# Editing a nanobody against an acyl carrier protein

The target is an acyl carrier protein from Lactobacillales.

Target sequence: MLPTNTTVEIVSQLLVERFGVDENKVGNDLVFSRDLGADSLDIIEVVMQLEDKFEIRIADDDLENIQTMGDLVRIIDHEVASK

Starting nanobody, numbered sequentially along the chain: ELQLVESGGGLVQAGGSLTVSCAASGFTFSIYGMGWSRQAPGKERELVAAILRGRYTFYADTVKGRFTISRDNAKNTLYLQMNSLKPEDTAMYYCAAGLESPGRQRFTDIDYWGQGTQVTVSG

All structures and outcomes here are computed predictions, and real binding may differ.

Variant 1. The nanobody receives Arg55Met, Tyr56Glu, Thr57Phe and Gln105Glu. In CDR2, Arg55 forms a salt bridge with target Glu51, Tyr56 lies against target Ile44, Met48, Glu51, Asp60 and Leu63, and Thr57 makes little contact. In CDR3, the Gln105 backbone hydrogen-bonds to target Arg18. Predicted affinity falls sharply, and no reliable complex emerges. A carboxylate probably suits Tyr56's hydrophobic and acidic surroundings poorly, though any of the edits may contribute.

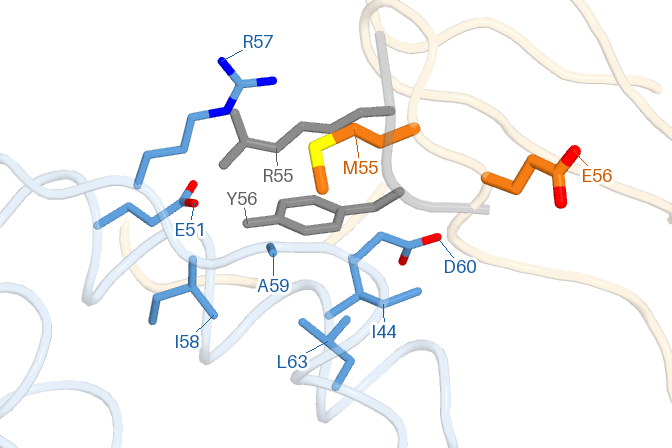
Tyr56Glu and Arg55Met overlaid on the earlier pose, with old side chains gray, new ones orange, and target residues, including Ile44, Glu51 and Asp60, blue. Throughout, dashed lines are the polar contacts of just the one model drawn; some don't hold up in repeat predictions, and the text doesn't count them.

Variant 2. Tyr56Phe alters a residue that hydrogen-bonds to target Glu51 and the target's Ile58 backbone, while Phe58Ile replaces a ring resting on target Leu41. Predicted affinity falls. The binding geometry becomes uncertain, so contacts cannot show which edit is responsible.

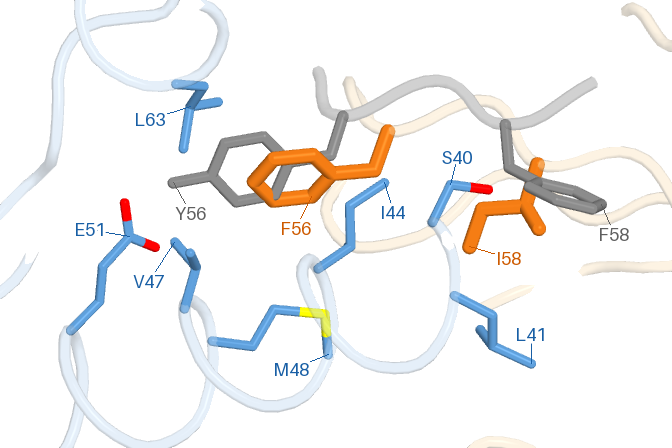
Tyr56Phe and Phe58Ile beside target Leu41, Met48 and Glu51.

Variant 3. Arg55Ala removes the charge paired with target Glu51, and Tyr56Val shrinks the side chain spanning target Ile44, Met48 and Leu63. The fall in predicted affinity is large. No dependable pose results, perhaps because these short side chains leave too much surface uncovered.

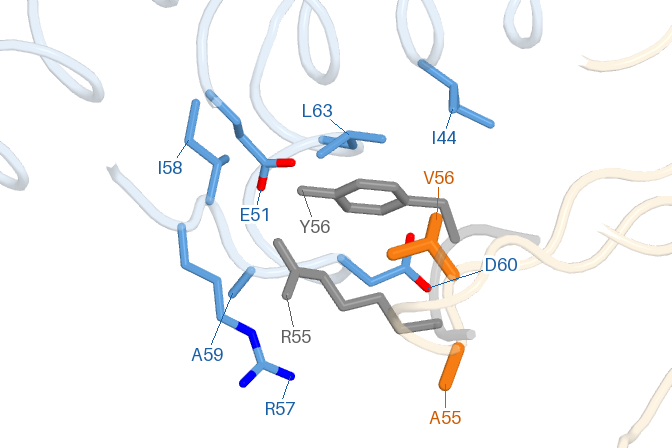
Tyr56Val and Arg55Ala overlaid on the earlier pose near target Ile44, Glu51 and Leu63.

Variant 4. Leu52Tyr, Arg53Tyr, Arg55Asn and Thr57Glu rework CDR2. Leu52 and Arg53 touch target Met48, both arginines pair with target Glu51, and Arg53 also reaches target Asp52. Predicted affinity falls steeply, with no clear placement for the nanobody. Losing two positive charges and adding a negative one plausibly mismatches this acidic surface.

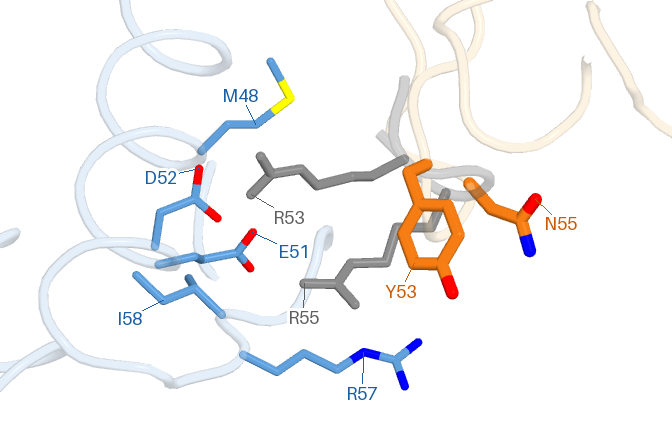
Arg53Tyr and Arg55Asn overlaid on the earlier pose near target Met48, Glu51 and Asp52.

Variant 5. Arg53Asn, Phe58Tyr, Glu100Tyr and Gln105Arg come together. Arg53 bridges to target Glu51 and Asp52, Phe58 meets target Leu41, Glu100 grazes target Met48, and Gln105 bonds to target Arg18. Predicted affinity falls. The pose is unresolved, but losing Arg53's salt bridges is a possible cause.

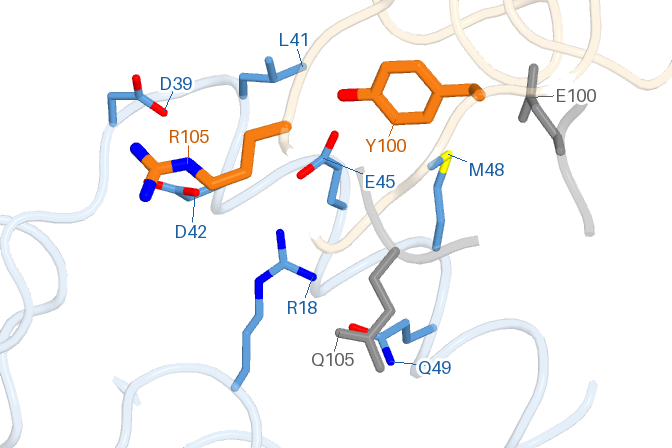
Gln105Arg and Glu100Tyr overlaid on the earlier pose near target Arg18, Glu45 and Met48.

Variant 6. Still on the starting design, Arg106Thr replaces a CDR3 residue that pairs with target Asp42 but sits near the like charge of target Arg18. Predicted affinity rises, making this the running best. Thr106 hydrogen-bonds to target Glu45 through both side chain and backbone. Leu52 gains contact with target Ile44 and Glu100 with target Met48, while Gln105 and Phe107 lose their backbone bonds. In this setting, the new contacts and reduced repulsion seem to outweigh the losses.

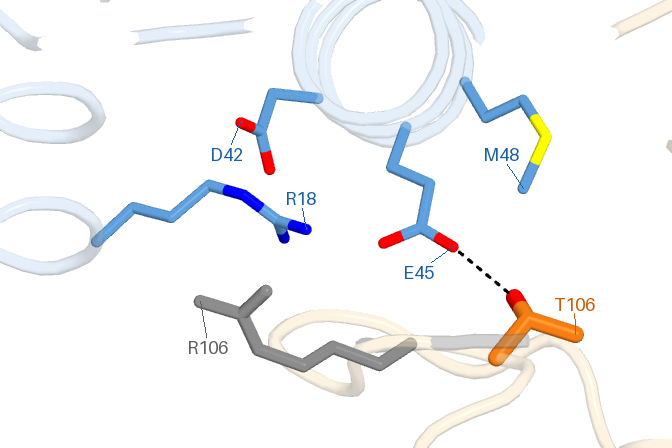
Arg106Thr among target Arg18, Asp42 and Glu45.

Variant 7. Glu100Gly removes a side chain now resting on target Met48, and Arg104Ala shortens one that skims target Arg18 and Glu45. Predicted affinity falls far below the running best. No trustworthy pose explains this, although glycine might loosen CDR3.

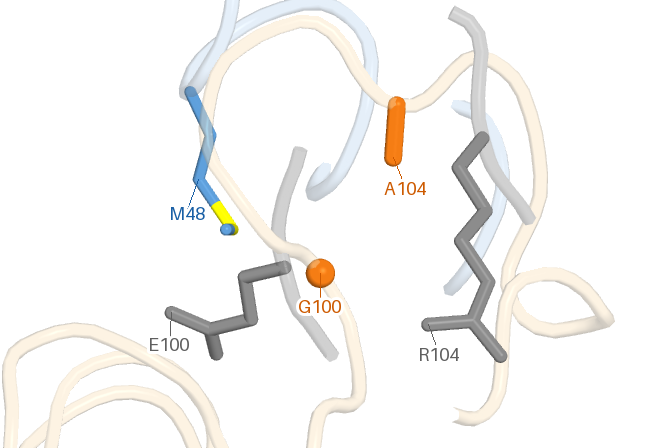
Glu100Gly and Arg104Ala with target Met48.

Variant 8. Phe58Tyr adds a hydroxyl to the ring touching target Leu41. Predicted affinity is essentially unchanged, and the edit is not kept. Tyr58 retains that contact and also reaches target Ser40, apparently to little benefit.

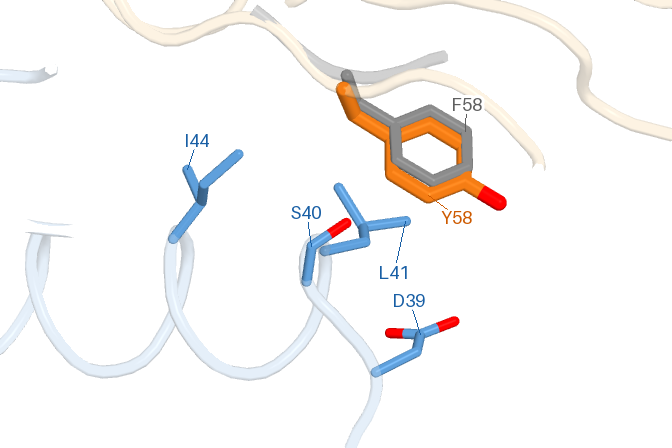
Phe58Tyr beside target Ser40 and Leu41.

Variant 9. The edits are Phe29Ser, Arg55Gln, Phe58Tyr and Gln105Arg. Phe29, in CDR1, has no lasting target contact, Arg55 pairs with target Glu51 near target Arg57, Phe58 meets target Leu41, and Gln105 now makes only glancing contact. Predicted affinity rises, and all four enter the running best. Gln55 hydrogen-bonds to the target's Ile58 backbone, Tyr58 adds target Ser40, and Arg105 touches target Gln49 while its backbone bonds to target Arg18. The nanobody's Tyr32 also engages target Glu45 and Met48, though Arg53 loses target Glu51. Relieving repulsion from target Arg57 may help, but no single edit can be credited.

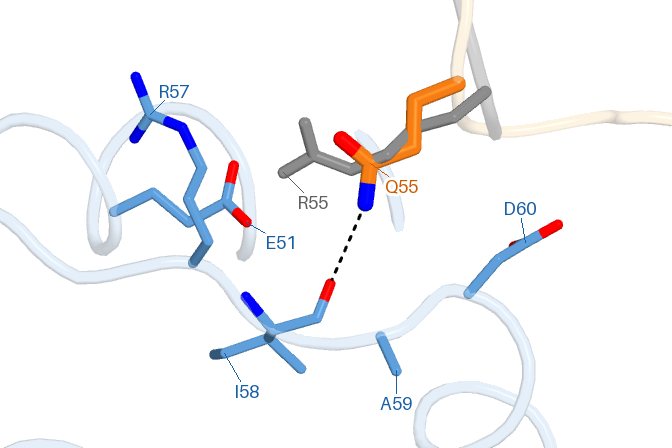
Arg55Gln near target Glu51, Arg57 and Ile58.

Variant 10. Arg105Gln and Thr106Arg restore the original CDR3. Arg105 contacts target Arg18 and Gln49, whereas Thr106 now only brushes target Arg18 and Glu45. Predicted affinity rises, giving a new running best. Gln105 keeps both contacts, and Arg106 again approaches the positive target Arg18. These contacts do not explain the gain, and variant 6 suggests that the preference at position 106 depends on its surroundings.

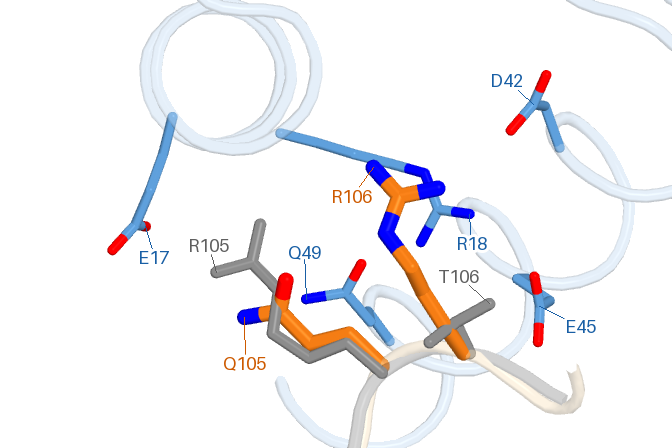
Arg105Gln and Thr106Arg near target Arg18, Glu45 and Gln49.

Variant 11. Arg53Val replaces a residue that lies along target Met48, hydrogen-bonds to its backbone and pairs with target Asp52. Predicted affinity falls sharply. Val53 scarcely reaches the methionine, and Gln55 and Tyr56 both lose their bonds to the target's Ile58 backbone. Arginine's length and charge probably help seat the whole loop.

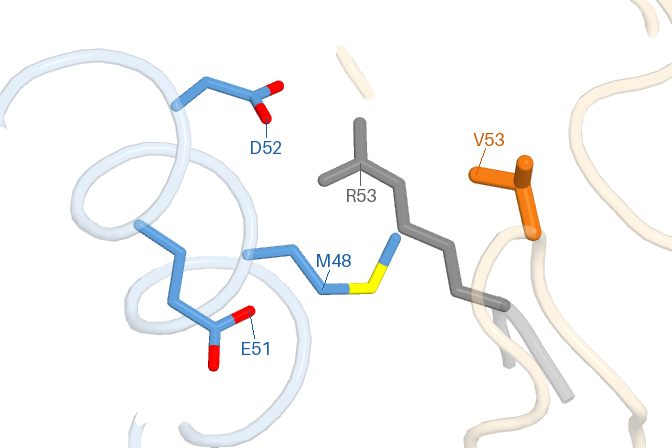
Arg53Val beside target Met48, Glu51 and Asp52.

Variant 12. Tyr56Asn puts a small amide in place of the ring covering target Ile44, Met48, Glu51, Asp60 and Leu63. A large fall in predicted affinity follows. Asn56 retains only target Ile44, and Arg53 and Gln55 lose their hydrogen bonds to the target backbone. The ring appears to support its neighbours as well as fill its own site.

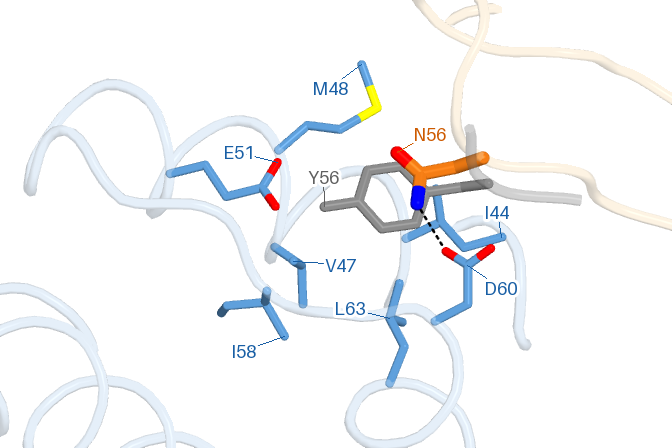
Tyr56Asn among target Ile44, Met48, Glu51 and Leu63.

Variant 13. Tyr56Phe removes the hydroxyl bonded to target Glu51, and Tyr58Arg replaces the ring against target Ser40 and Leu41. Predicted affinity falls steeply, leaving the complex poorly defined. As in variant 2, losing the aromatic ring beside that leucine may be costly, but the edits are not separated.

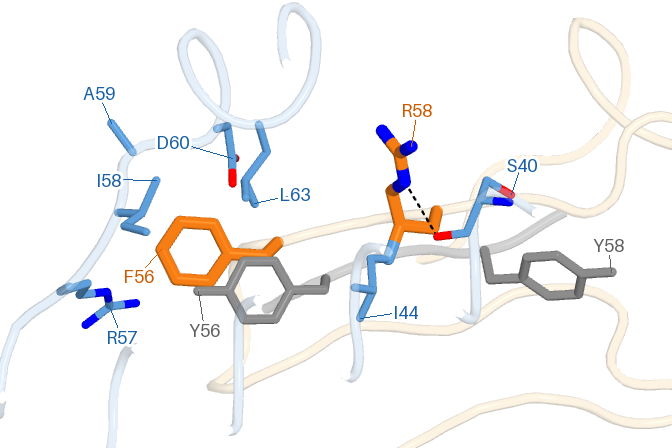
Tyr56Phe and Tyr58Arg near target Ser40, Ile44 and Leu63.

Variant 14. Tyr32Arg changes the CDR1 residue that hydrogen-bonds to target Glu45 and leans on target Met48. Predicted affinity falls a long way. Arg32 still touches the methionine but makes no salt bridge with the glutamate, which Leu52 also stops touching. Tyrosine's geometry seems to matter more here than a complementary charge.

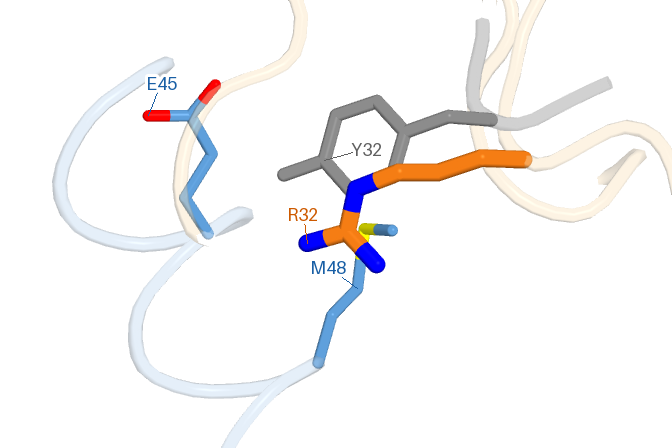
Tyr32Arg beside target Glu45 and Met48.

Variant 15. Leu52Tyr enlarges a side chain nestled against target Ile44, Glu45 and Met48, while Arg106Gln removes the charge near target Arg18. Predicted affinity falls sharply. Tyr52 trades target Glu45 for target Leu41, and Tyr32 loses both its contacts. The larger ring may displace Tyr32, although Arg106Gln could also contribute.

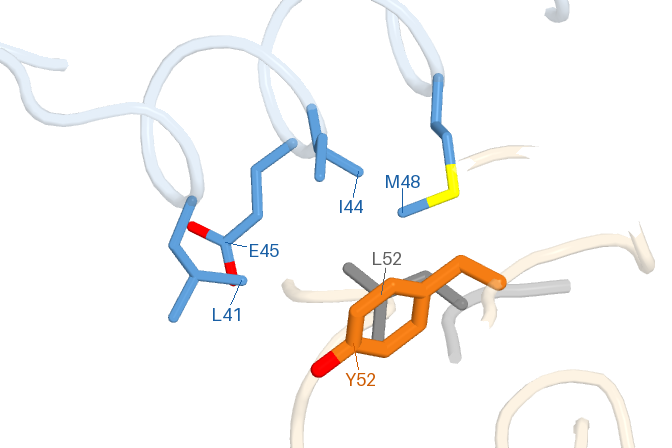
Leu52Tyr among target Leu41, Ile44, Glu45 and Met48.

Variant 16. Phe107Lys alters a CDR3 residue whose backbone, in the running best, hydrogen-bonds to target Glu45. The result is a steep fall in predicted affinity. Lys107 only skims the target, and Tyr32 and Leu52 also lose their hold on that glutamate. Since lysine has the same backbone atoms, the phenyl ring probably serves to position the loop and its neighbours.

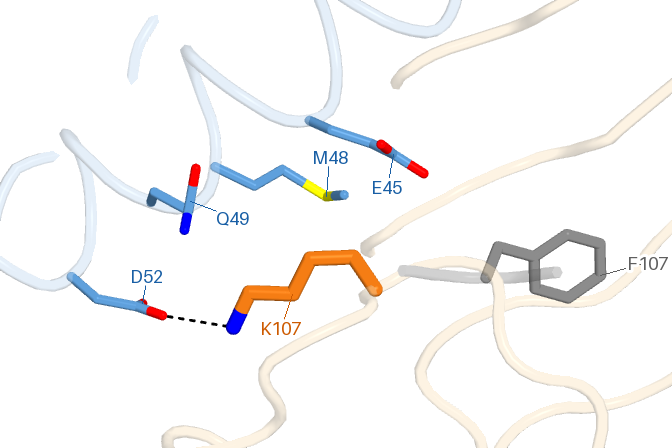
Phe107Lys, with the earlier nanobody overlaid on the new pose, near target Glu45, Met48, Gln49 and Asp52.

Variant 17. Tyr56Phe is now paired with Tyr59Arg. Tyr56 hydrogen-bonds to target Glu51 and Ile58, while Tyr59 hardly reaches target Ser40. Predicted affinity holds about level, and the running best stays. Phe56 loses both bonds but keeps the packing and extends it to target Val47 and Ile58, while Arg59 remains peripheral. The ring thus seems more important than its hydroxyl, which points toward the nanobody's position 58 as the problem in variants 2 and 13.

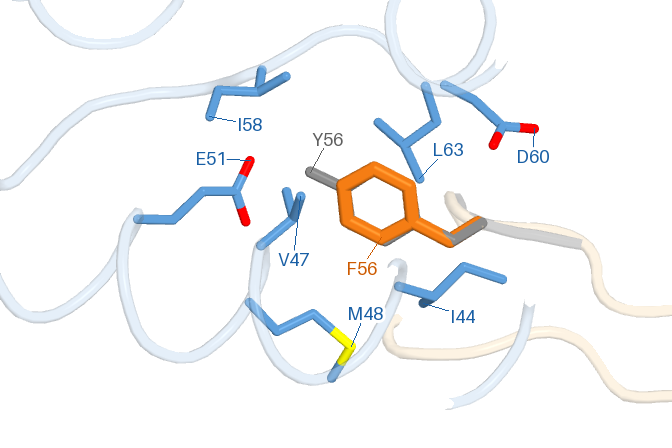
Tyr56Phe among target Ile44, Val47, Met48, Glu51 and Ile58.

Variant 18. Tyr56Thr keeps a hydroxyl but removes the ring spanning target Ile44, Met48 and Leu63. Predicted affinity falls heavily. Like asparagine, Thr56 holds only target Ile44, and the same neighbouring hydrogen bonds disappear. A short polar side chain apparently cannot fill this site.

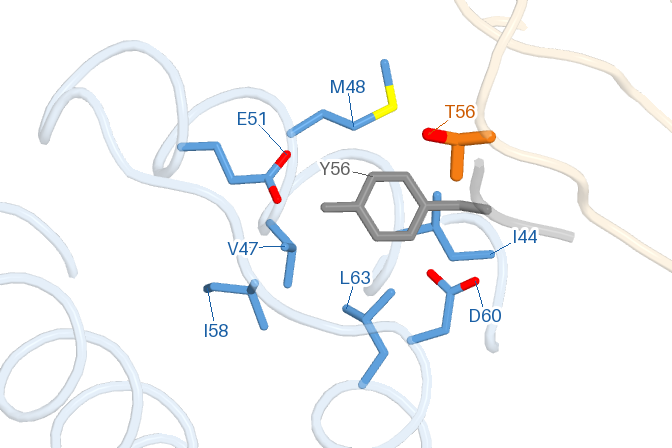
Tyr56Thr among target Ile44, Met48, Glu51 and Leu63.

Variant 19. Tyr32Phe, Arg53Asn, Tyr56Arg and Tyr58Met change residues whose partners include target Glu45, Asp52, Ile44 and Leu41, respectively. Predicted affinity falls sharply, and no credible arrangement is found. Losing two rings, a hydrogen bond and a salt bridge together is the likely cause, with each edit's share unknown.

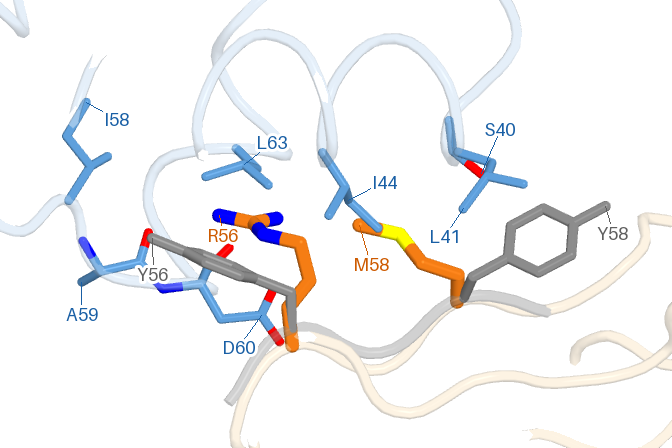
Tyr56Arg and Tyr58Met overlaid on the earlier pose near target Leu41, Ile44 and Asp60.

The best design overall is variant 10, with predicted affinity far above that of the starting nanobody and a confidently modelled interface. Its net edits are Phe29Ser, Arg55Gln and Phe58Tyr.

Final sequence: ELQLVESGGGLVQAGGSLTVSCAASGFTSSIYGMGWSRQAPGKERELVAAILRGQYTYYADTVKGRFTISRDNAKNTLYLQMNSLKPEDTAMYYCAAGLESPGRQRFTDIDYWGQGTQVTVSG

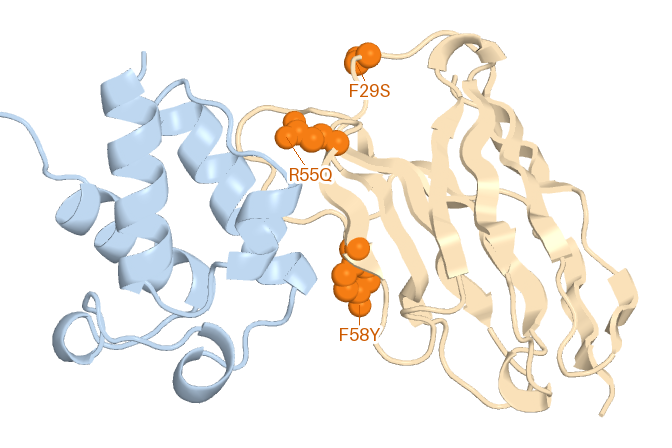
The final complex, with the target pale blue, the nanobody pale orange and side chains that differ from the start as orange spheres.

The predictions favor a binder that covers the target helix bearing Leu41, Ile44, Glu45 and Met48, chiefly with CDR2. On the nanobody, they favor an aromatic ring at 56, either tyrosine or apparently phenylalanine, and a long, positive arginine at 53 for target Met48 and Asp52. Tyrosine at 32 and phenylalanine at 107 support hydrogen bonds to target Glu45. Less directly, combined edits point to leucine at 52, an aromatic ring at 58 and neutral glutamine at 55 beside target Arg57. Preferences at 105 and 106 appear to depend on context, with glutamine and arginine in the best design.

The changes to avoid are small or charged residues at 56, a shortened side chain at 53 and probably extra bulk at 52. Although the target surface is acidic, replacing the aromatic residue at 32 or 107 with a positive one greatly lowers predicted affinity.